Student: What is the target, and what kind of site does it offer?

Tutor: It is a bacterial toxin of the BrnT family. The site spans strands, helical turns and loops, with both nonpolar and acidic side chains. Every structure and effect on binding here is a computed estimate, presumably sensible but not measured.

Student: The target sequence is: MSVPTTPEFEWDATKARENLKKHGVAFEEALTVFADPLARIFDDPDHSENEQRELIVGHSAQQRLLVVSFTERQPRTRIISAREATTLERRDYEENGPKTTA

The starting minibinder, 82 residues long, is: MKKEKAEKFLKEFKEFAEALREAIKSNDVEEYIELMKEMQKLFLEFLKEADEDDEPIVREIASLLASIMIAASRAFKRRRKR

Modelled complex:
């Protein structure tokens, strides 16, 4: 354990402010979706010209179901946008998640 | 939460992270899924006690899991996407 750990997330501060204003989701909340072990990752090949953008869908630490767009910029994960899942996305998430029948 | 308890949670998450990486290397999807279910239980316990002072710990857990979930997605589901 000789290497200091750094935060592995990054983002554009202007986009974070715009995202909070437009969608009501701070990127500080969005990153917590990556702490949800049941979150699911999807490729988004049609959205990027030259970047591999992906989506992660899962619950934030504030217990909202979010859709977070990100790209890998090793060693960091770059958050691009975040919003609440729609009603249809929530239904799809609940129907296709890990088996969680109580 | 108290610093000592937070460190205990983080230690357990790191141990799960190592086991998850081994399951990915072994291509053991069933073991990976079982470990993720156990981590979910641990994460829910953590959230019950977490407050705003625990944000750095949440960030560290997120960093650990992000790399693992991305690697698993590529190893198990998309190994020949294009």
């Amino acid at each position: 354990m000789s290497v200091p750990t750094t935060p592995e997330f990054e983002w554009d501060a202007t986009k974070a402010r715009e995202n909070l204003k437009k969608h009501g989701v701070a990127f500080e909340e969005a990153l917590t979706v990556f702490a949800d072990p049941l979150a699911r990752i999807f490729d988004d090949p049609d959205h990027s010209e030259n970047e591999q953008r992906e989506l992660i869908v899962g619950h934030s630490a504030q217990q909202r179901l979010l859709v977070v767009s990100f790209t890998e910029r090793q060693p960091r994960t770059r958050i691009i946008s975040a919003r609440e899942a729609t009603t249809l996305e929530r239904r799809d998430y609940e129907e296709n998640g890990p088996k969680t029948t109580a | 939460m108290k610093k000592e308890k937070a460190e205990k949670f983080l230690k357990e998450f790191k141990e799960f992270a190592e086991a998850l990486r081994e399951a990915i290397k072994s291509n053991d999807v069933e073991e990976y899924i079982e470990l993720m279910k156990e981590m979910q239980k641990l994460f829910l316990e953590f959230l019950k006690e977490a407050d705003e002072d625990d944000e750095p710990i949440v960030r560290e857990i997120a960093s650990l899991l992000a790399s693992i979930m991305i690697a698993a997605s590529r190893a198990f589901k998309r190994r020949r996407k294009r």

Round 1 gives the binder K14E, F43H, A66K and I70Y. How does it fare?

Tutor: It ranks lower than the start. The substitutions touch all three helices, reversing a charge, adding another and changing nonpolar side chains. Neither design has a reliable placement on the target, so contacts cannot explain the difference.

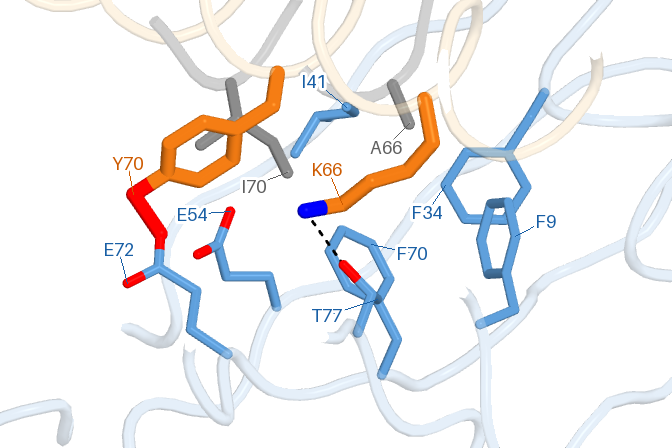
A66K and I70Y are shown near target F9, F34 and F70, with old side chains gray, new ones orange and target residues blue. The close-ups each come from a single predicted structure, whose polar contacts are dashed; the discussion ignores those that don't recur across predictions.

Student: What about E55K, A66S, I70Q and R78E in round 2?

Tutor: That comes out behind in the prediction. Positions 66 and 70 on helix 3 become polar and the other two reverse charge, with still no dependable interface to interpret.

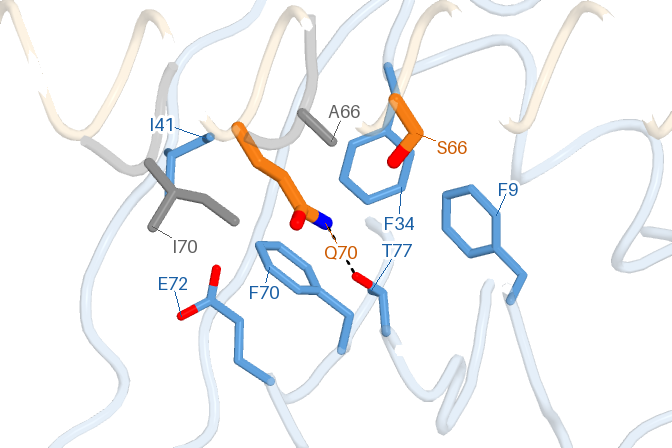
I70Q and A66S appear with target F9, F34 and F70.

Student: Round 3 tries K14E, F43L and L65K.

Tutor: It ranks lower. Helix 2 loses an aromatic ring and helix 3 trades a leucine for a charge, but the binder's position stays uncertain, and so does the cause.

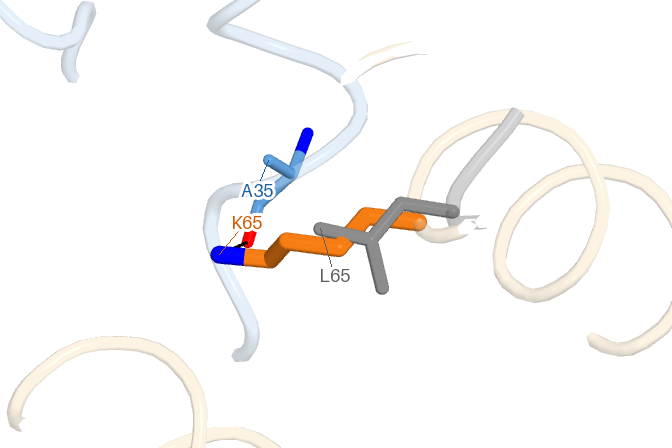
L65K is shown by target A35, with the old binder laid onto the new pose.

Student: And round 4, with R59Q, I61Y, M69L and I70H?

Tutor: It falls behind the start. All four alter helix 3, where two isoleucines become more polar rings. No trustworthy contacts emerge to say why.

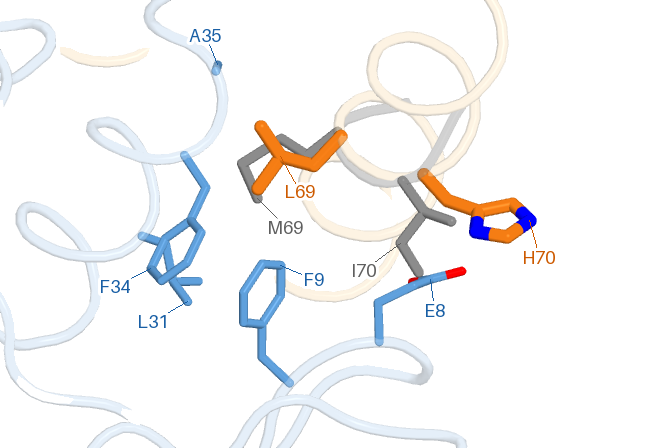
M69L and I70H appear near target F9, L31 and F34, with the old binder overlaid on the new pose.

Student: Round 5 brings F43N, L47F and A62R.

Tutor: This ranks lower, so the start remains the running best. Helix 2 loses one phenylalanine and gains another, and helix 3 acquires a long, charged side chain, without a convincing placement resulting.

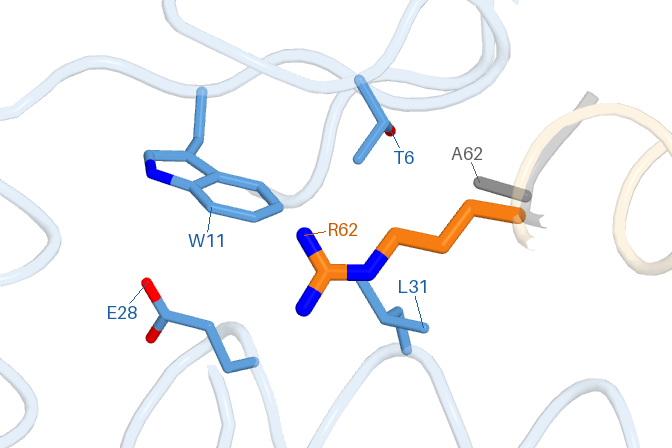
A62R is shown with target W11, E28 and L31, the old binder superimposed on the new pose.

Student: What do S63A, M69K and R82Q do in round 6?

Tutor: The design ranks far higher and now has a defined interface. On helix 3, A63 rests against target P7, E8 and F9, while K69 touches target A39 and hydrogen-bonds to the backbone of target P37 and A39. Binder Q82, in the tail, makes no lasting contact.

Alanine plausibly suits a snug, partly nonpolar spot better than serine, and lysine can donate hydrogen bonds to backbone carbonyls, which methionine's side chain cannot. No substitution is isolated, so none gets sole credit. All three carry forward.

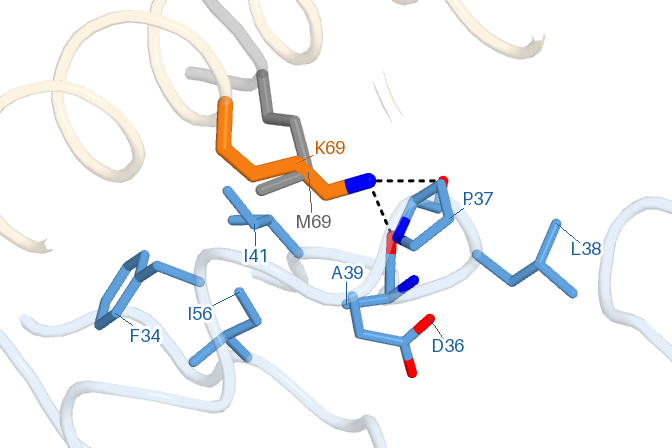
M69K is shown beside target D36, P37, L38 and A39.

Student: Round 7 applies A63L, S67W and K69V.

Tutor: It ranks far below the running best, and the placement becomes unreliable. Binder A63 and S67 both lie against target P7, so larger side chains may crowd it. Valine also cannot supply lysine's hydrogen bonds.

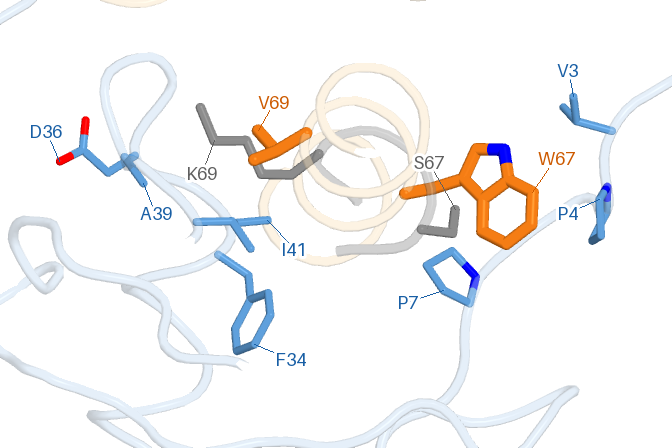
K69V and S67W appear with target P7, F34 and A39.

Student: How about Q40K, A62V and K77T in round 8?

Tutor: The modelled interaction gets much weaker, with no clear docking. In the running best, Q40 meets target A35 and P37, A62 meets target F9 and L31, and K77 grazes target I41. The added charge or valine's branching, which helices accommodate poorly, could contribute.

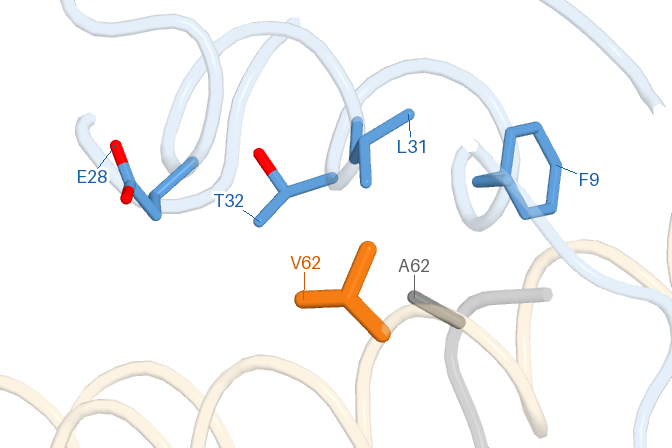
A62V is shown among target F9, L31 and T32.

Student: Round 9 combines L47D, S67R, K69M and I70D.

Tutor: It comes out far behind, and the defined interface disappears. Binder I70 sits against target F34, F70 and E72, where aspartate would face aromatic rings and a like charge. Methionine gives up the hydrogen bonds at 69, and the other substitutions put charges near target T32 and P7. Any of these may hurt.

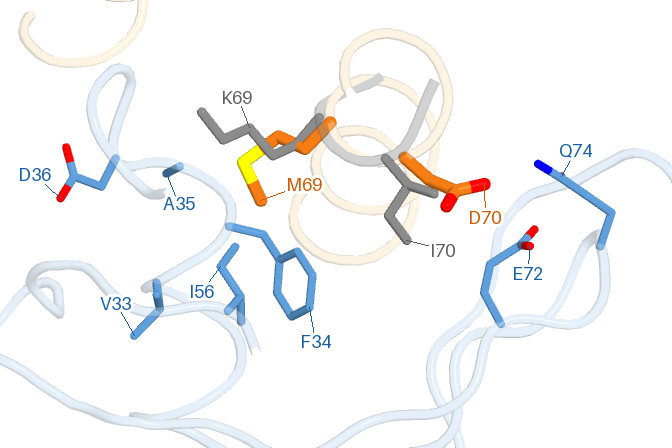
K69M and I70D appear near target F34, D36 and E72, with the variant laid onto the earlier pose.

Student: And F43L, A62K, A63M and K69V in round 10?

Tutor: That ranks far lower, with no settled placement. Binder F43's ring, which leans on target T32 and A35, is removed, as is the lysine at 69. Positions 62 and 63 bring charge and bulk toward target F9, probably a poor match.

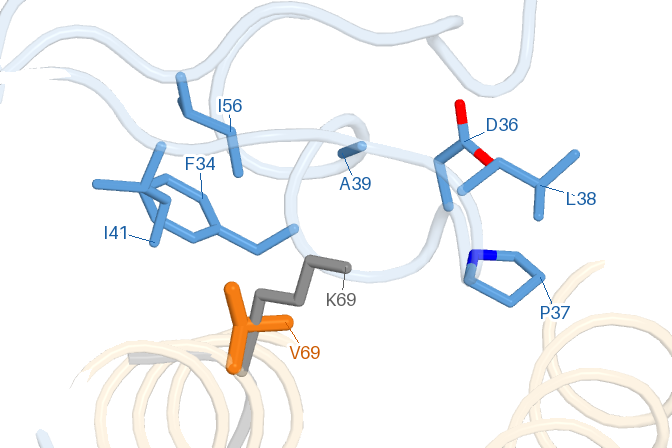
K69V is shown by target P37 and A39, with the variant overlaid on the earlier pose.

Student: Round 11 is A62L alone.

Tutor: The modelled interaction gets stronger, and A62L carries forward. Leucine keeps alanine's contacts with target F9 and L31 and also reaches target T32, suggesting that it fills spare nonpolar space. Binder K69 shifts too, meeting target F34 and exchanging its backbone partners, target P37 and A39, for D36. The gain belongs to this substitution, though some may be indirect.

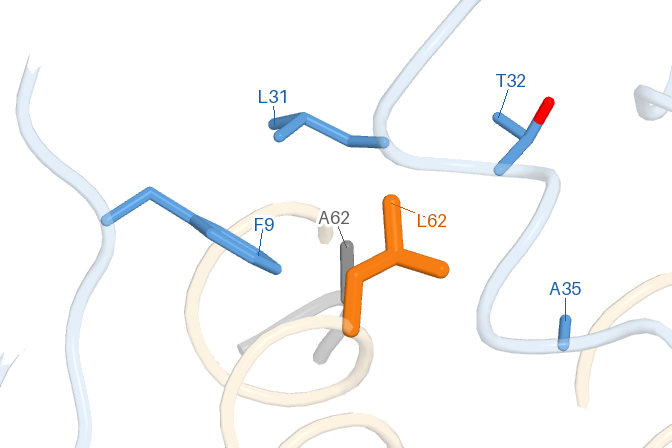
A62L appears with target F9, L31, T32 and A35.

Student: What does K81N do in round 12?

Tutor: It ranks about level, so it is not kept. Neither lysine nor asparagine at this tail position holds a steady target contact. Binder K69 stops touching target F34, apparently at little cost.

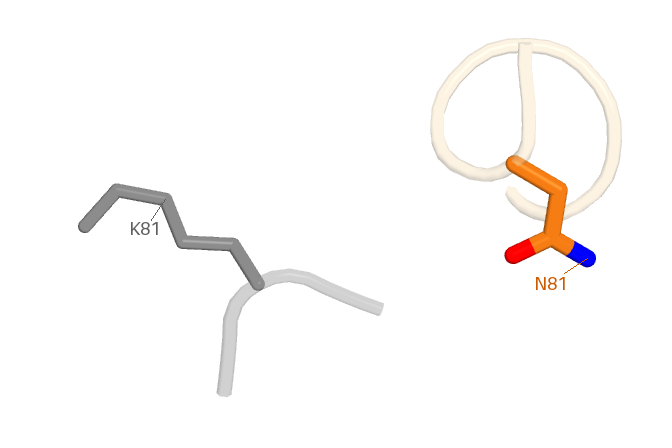
K81N is shown with the old binder laid onto the new pose and no target residue close enough to draw.

Student: Round 13 has L62F, L65I, K69L and Q82V.

Tutor: It lands far behind in the prediction and cannot be placed reliably. Phenylalanine may be too bulky for leucine's spot by target F9, L31 and T32, and leucine at 69 cannot keep the hydrogen bond to target D36. The changes at 65, beside target A35, and in the tail cannot be judged separately.

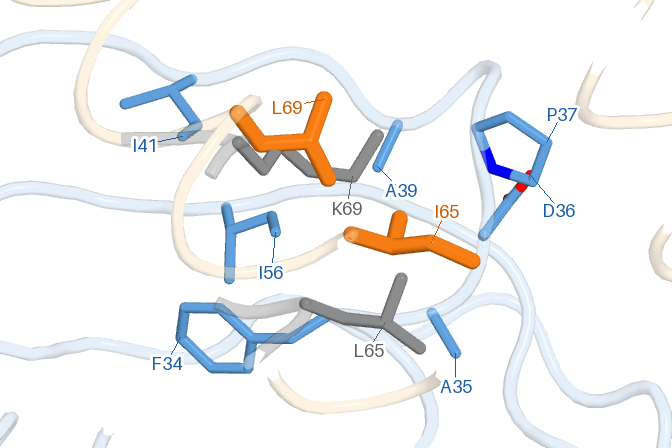
K69L and L65I appear with target F34, A35 and D36.

Student: What follows from A63P, K69M and R78A in round 14?

Tutor: A much weaker modelled interaction, without a clear pose. Proline may distort helix 3 where it meets target P7, E8 and F9, and methionine removes the donor at 69. Binder R78 only brushes target I41, making it a less obvious suspect.

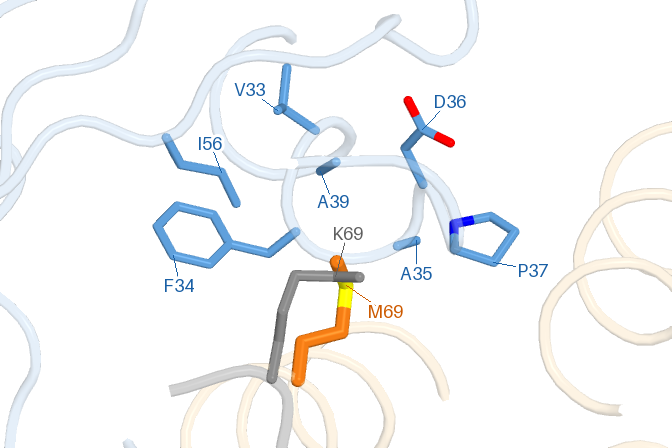
K69M is shown near target F34, D36 and A39.

Student: Round 15 introduces I33D, R59G, E60D and L64I.

Tutor: It ranks far lower, and the docking becomes uncertain. Glycine removes the side chain lying against target W11, while the other three positions only skim target P37, T6 and P7. All four replacements tend to favor helices less, so the binder's own structure may suffer.

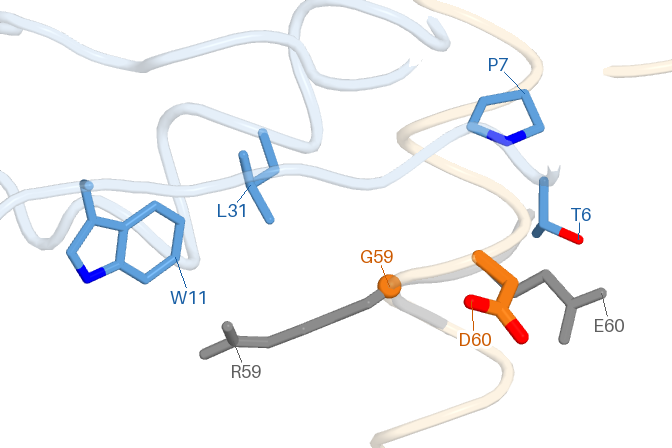
R59G and E60D appear near target T6, P7 and W11, with the variant superimposed on the earlier pose.

Student: How does round 16 go, with M36R, K37F, L65I and R80L?

Tutor: It comes out ahead, and all four carry forward. On helix 2, both new residues retain contact with target P37. Binder R36 adds a hydrogen bond to the backbone of target A35, and binder F37 extends to target L38. Position 65 still touches target A35, and position 80 stays free.

Elsewhere, binder K69 leaves target F34 and D36 to bond again with the backbone of target P37 and A39, and binder I70 picks up target F34. A better fit around this loop is a reasonable inference, though individual shares are unknown. L65I, also present in round 13, is evidently tolerated here.

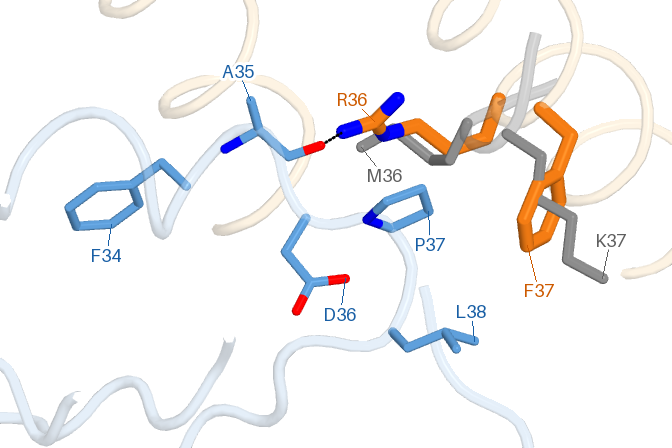
M36R and K37F are shown with target A35, P37 and L38.

Student: And L80Y in round 17?

Tutor: The ranking is essentially unchanged, so the running best keeps leucine. Tyrosine reaches target F42, where leucine has no steady partner, and binder R74 gains contact with target E72. Added contacts need not improve a prediction, and these do not reveal why it stays level.

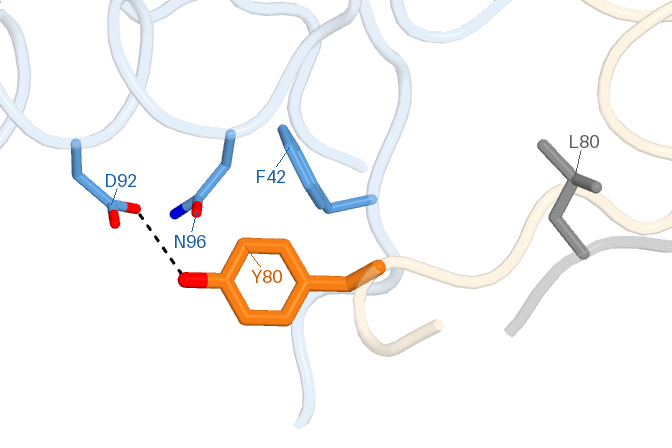
L80Y appears near target F42, D92 and N96, with the old binder overlaid on the new pose.

Student: Round 18 makes Y32R, R36V, F43V and A72N.

Tutor: It ranks far lower and loses its defined placement. Valine cannot reproduce binder R36's hydrogen bond to target A35, and offers that residue less surface than binder F43 does. Binder Y32 and A72 have no steady target contacts, so any effect there may come through the fold.

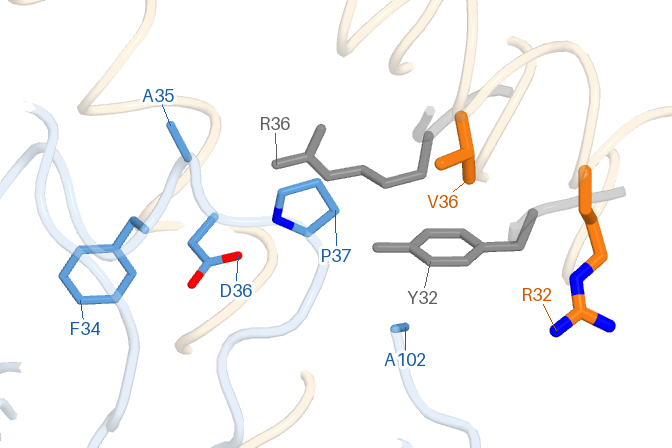
R36V and Y32R are shown by target A35, D36 and P37, with the variant laid onto the earlier pose.

Student: Which design is best overall?

Tutor: The one from round 16, which ranks far above the start and has a confidently predicted interface. It carries M36R, K37F, A62L, S63A, L65I, M69K, R80L and R82Q.

Its sequence is: MKKEKAEKFLKEFKEFAEALREAIKSNDVEEYIELRFEMQKLFLEFLKEADEDDEPIVREILALIASIKIAASRAFKRRLKQ

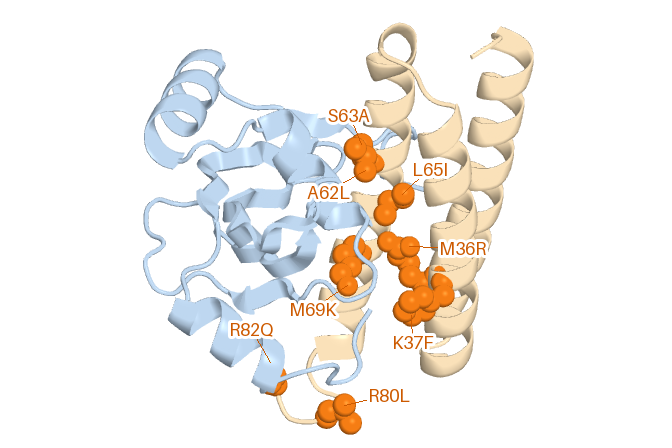
The whole final complex shows the target in pale blue and the binder in pale orange, with side chains that differ from the start as orange spheres.

Student: So what does this target want from a binder?

Tutor: The predictions favor a largely nonpolar face on helix 3. Leucine at 62, against target F9, L31 and T32, is the only improvement isolated by itself. Small residues at 63, 66 and 67 fit along target P7, F9 and F34, while isoleucines at 65 and 70 cover target A35, F34 and F70. Arginine at 59 rests on target W11.

Around target A35 to A39, they favor long hydrogen-bond donors, binder K69 and R36, supported by packing from binder F37, Q40 and F43. Positive residues also meet the target's acids: binder R74 forms salt bridges with target E54 and E72, and binder K77 with target D43, though neither is tested alone.

They disfavor combinations that remove those donors, put bulk or proline at 63, add charge at 62 or 70, or introduce poor helix formers, although each warning rests on grouped substitutions. The single changes at tail positions 80 and 81 make little predicted difference.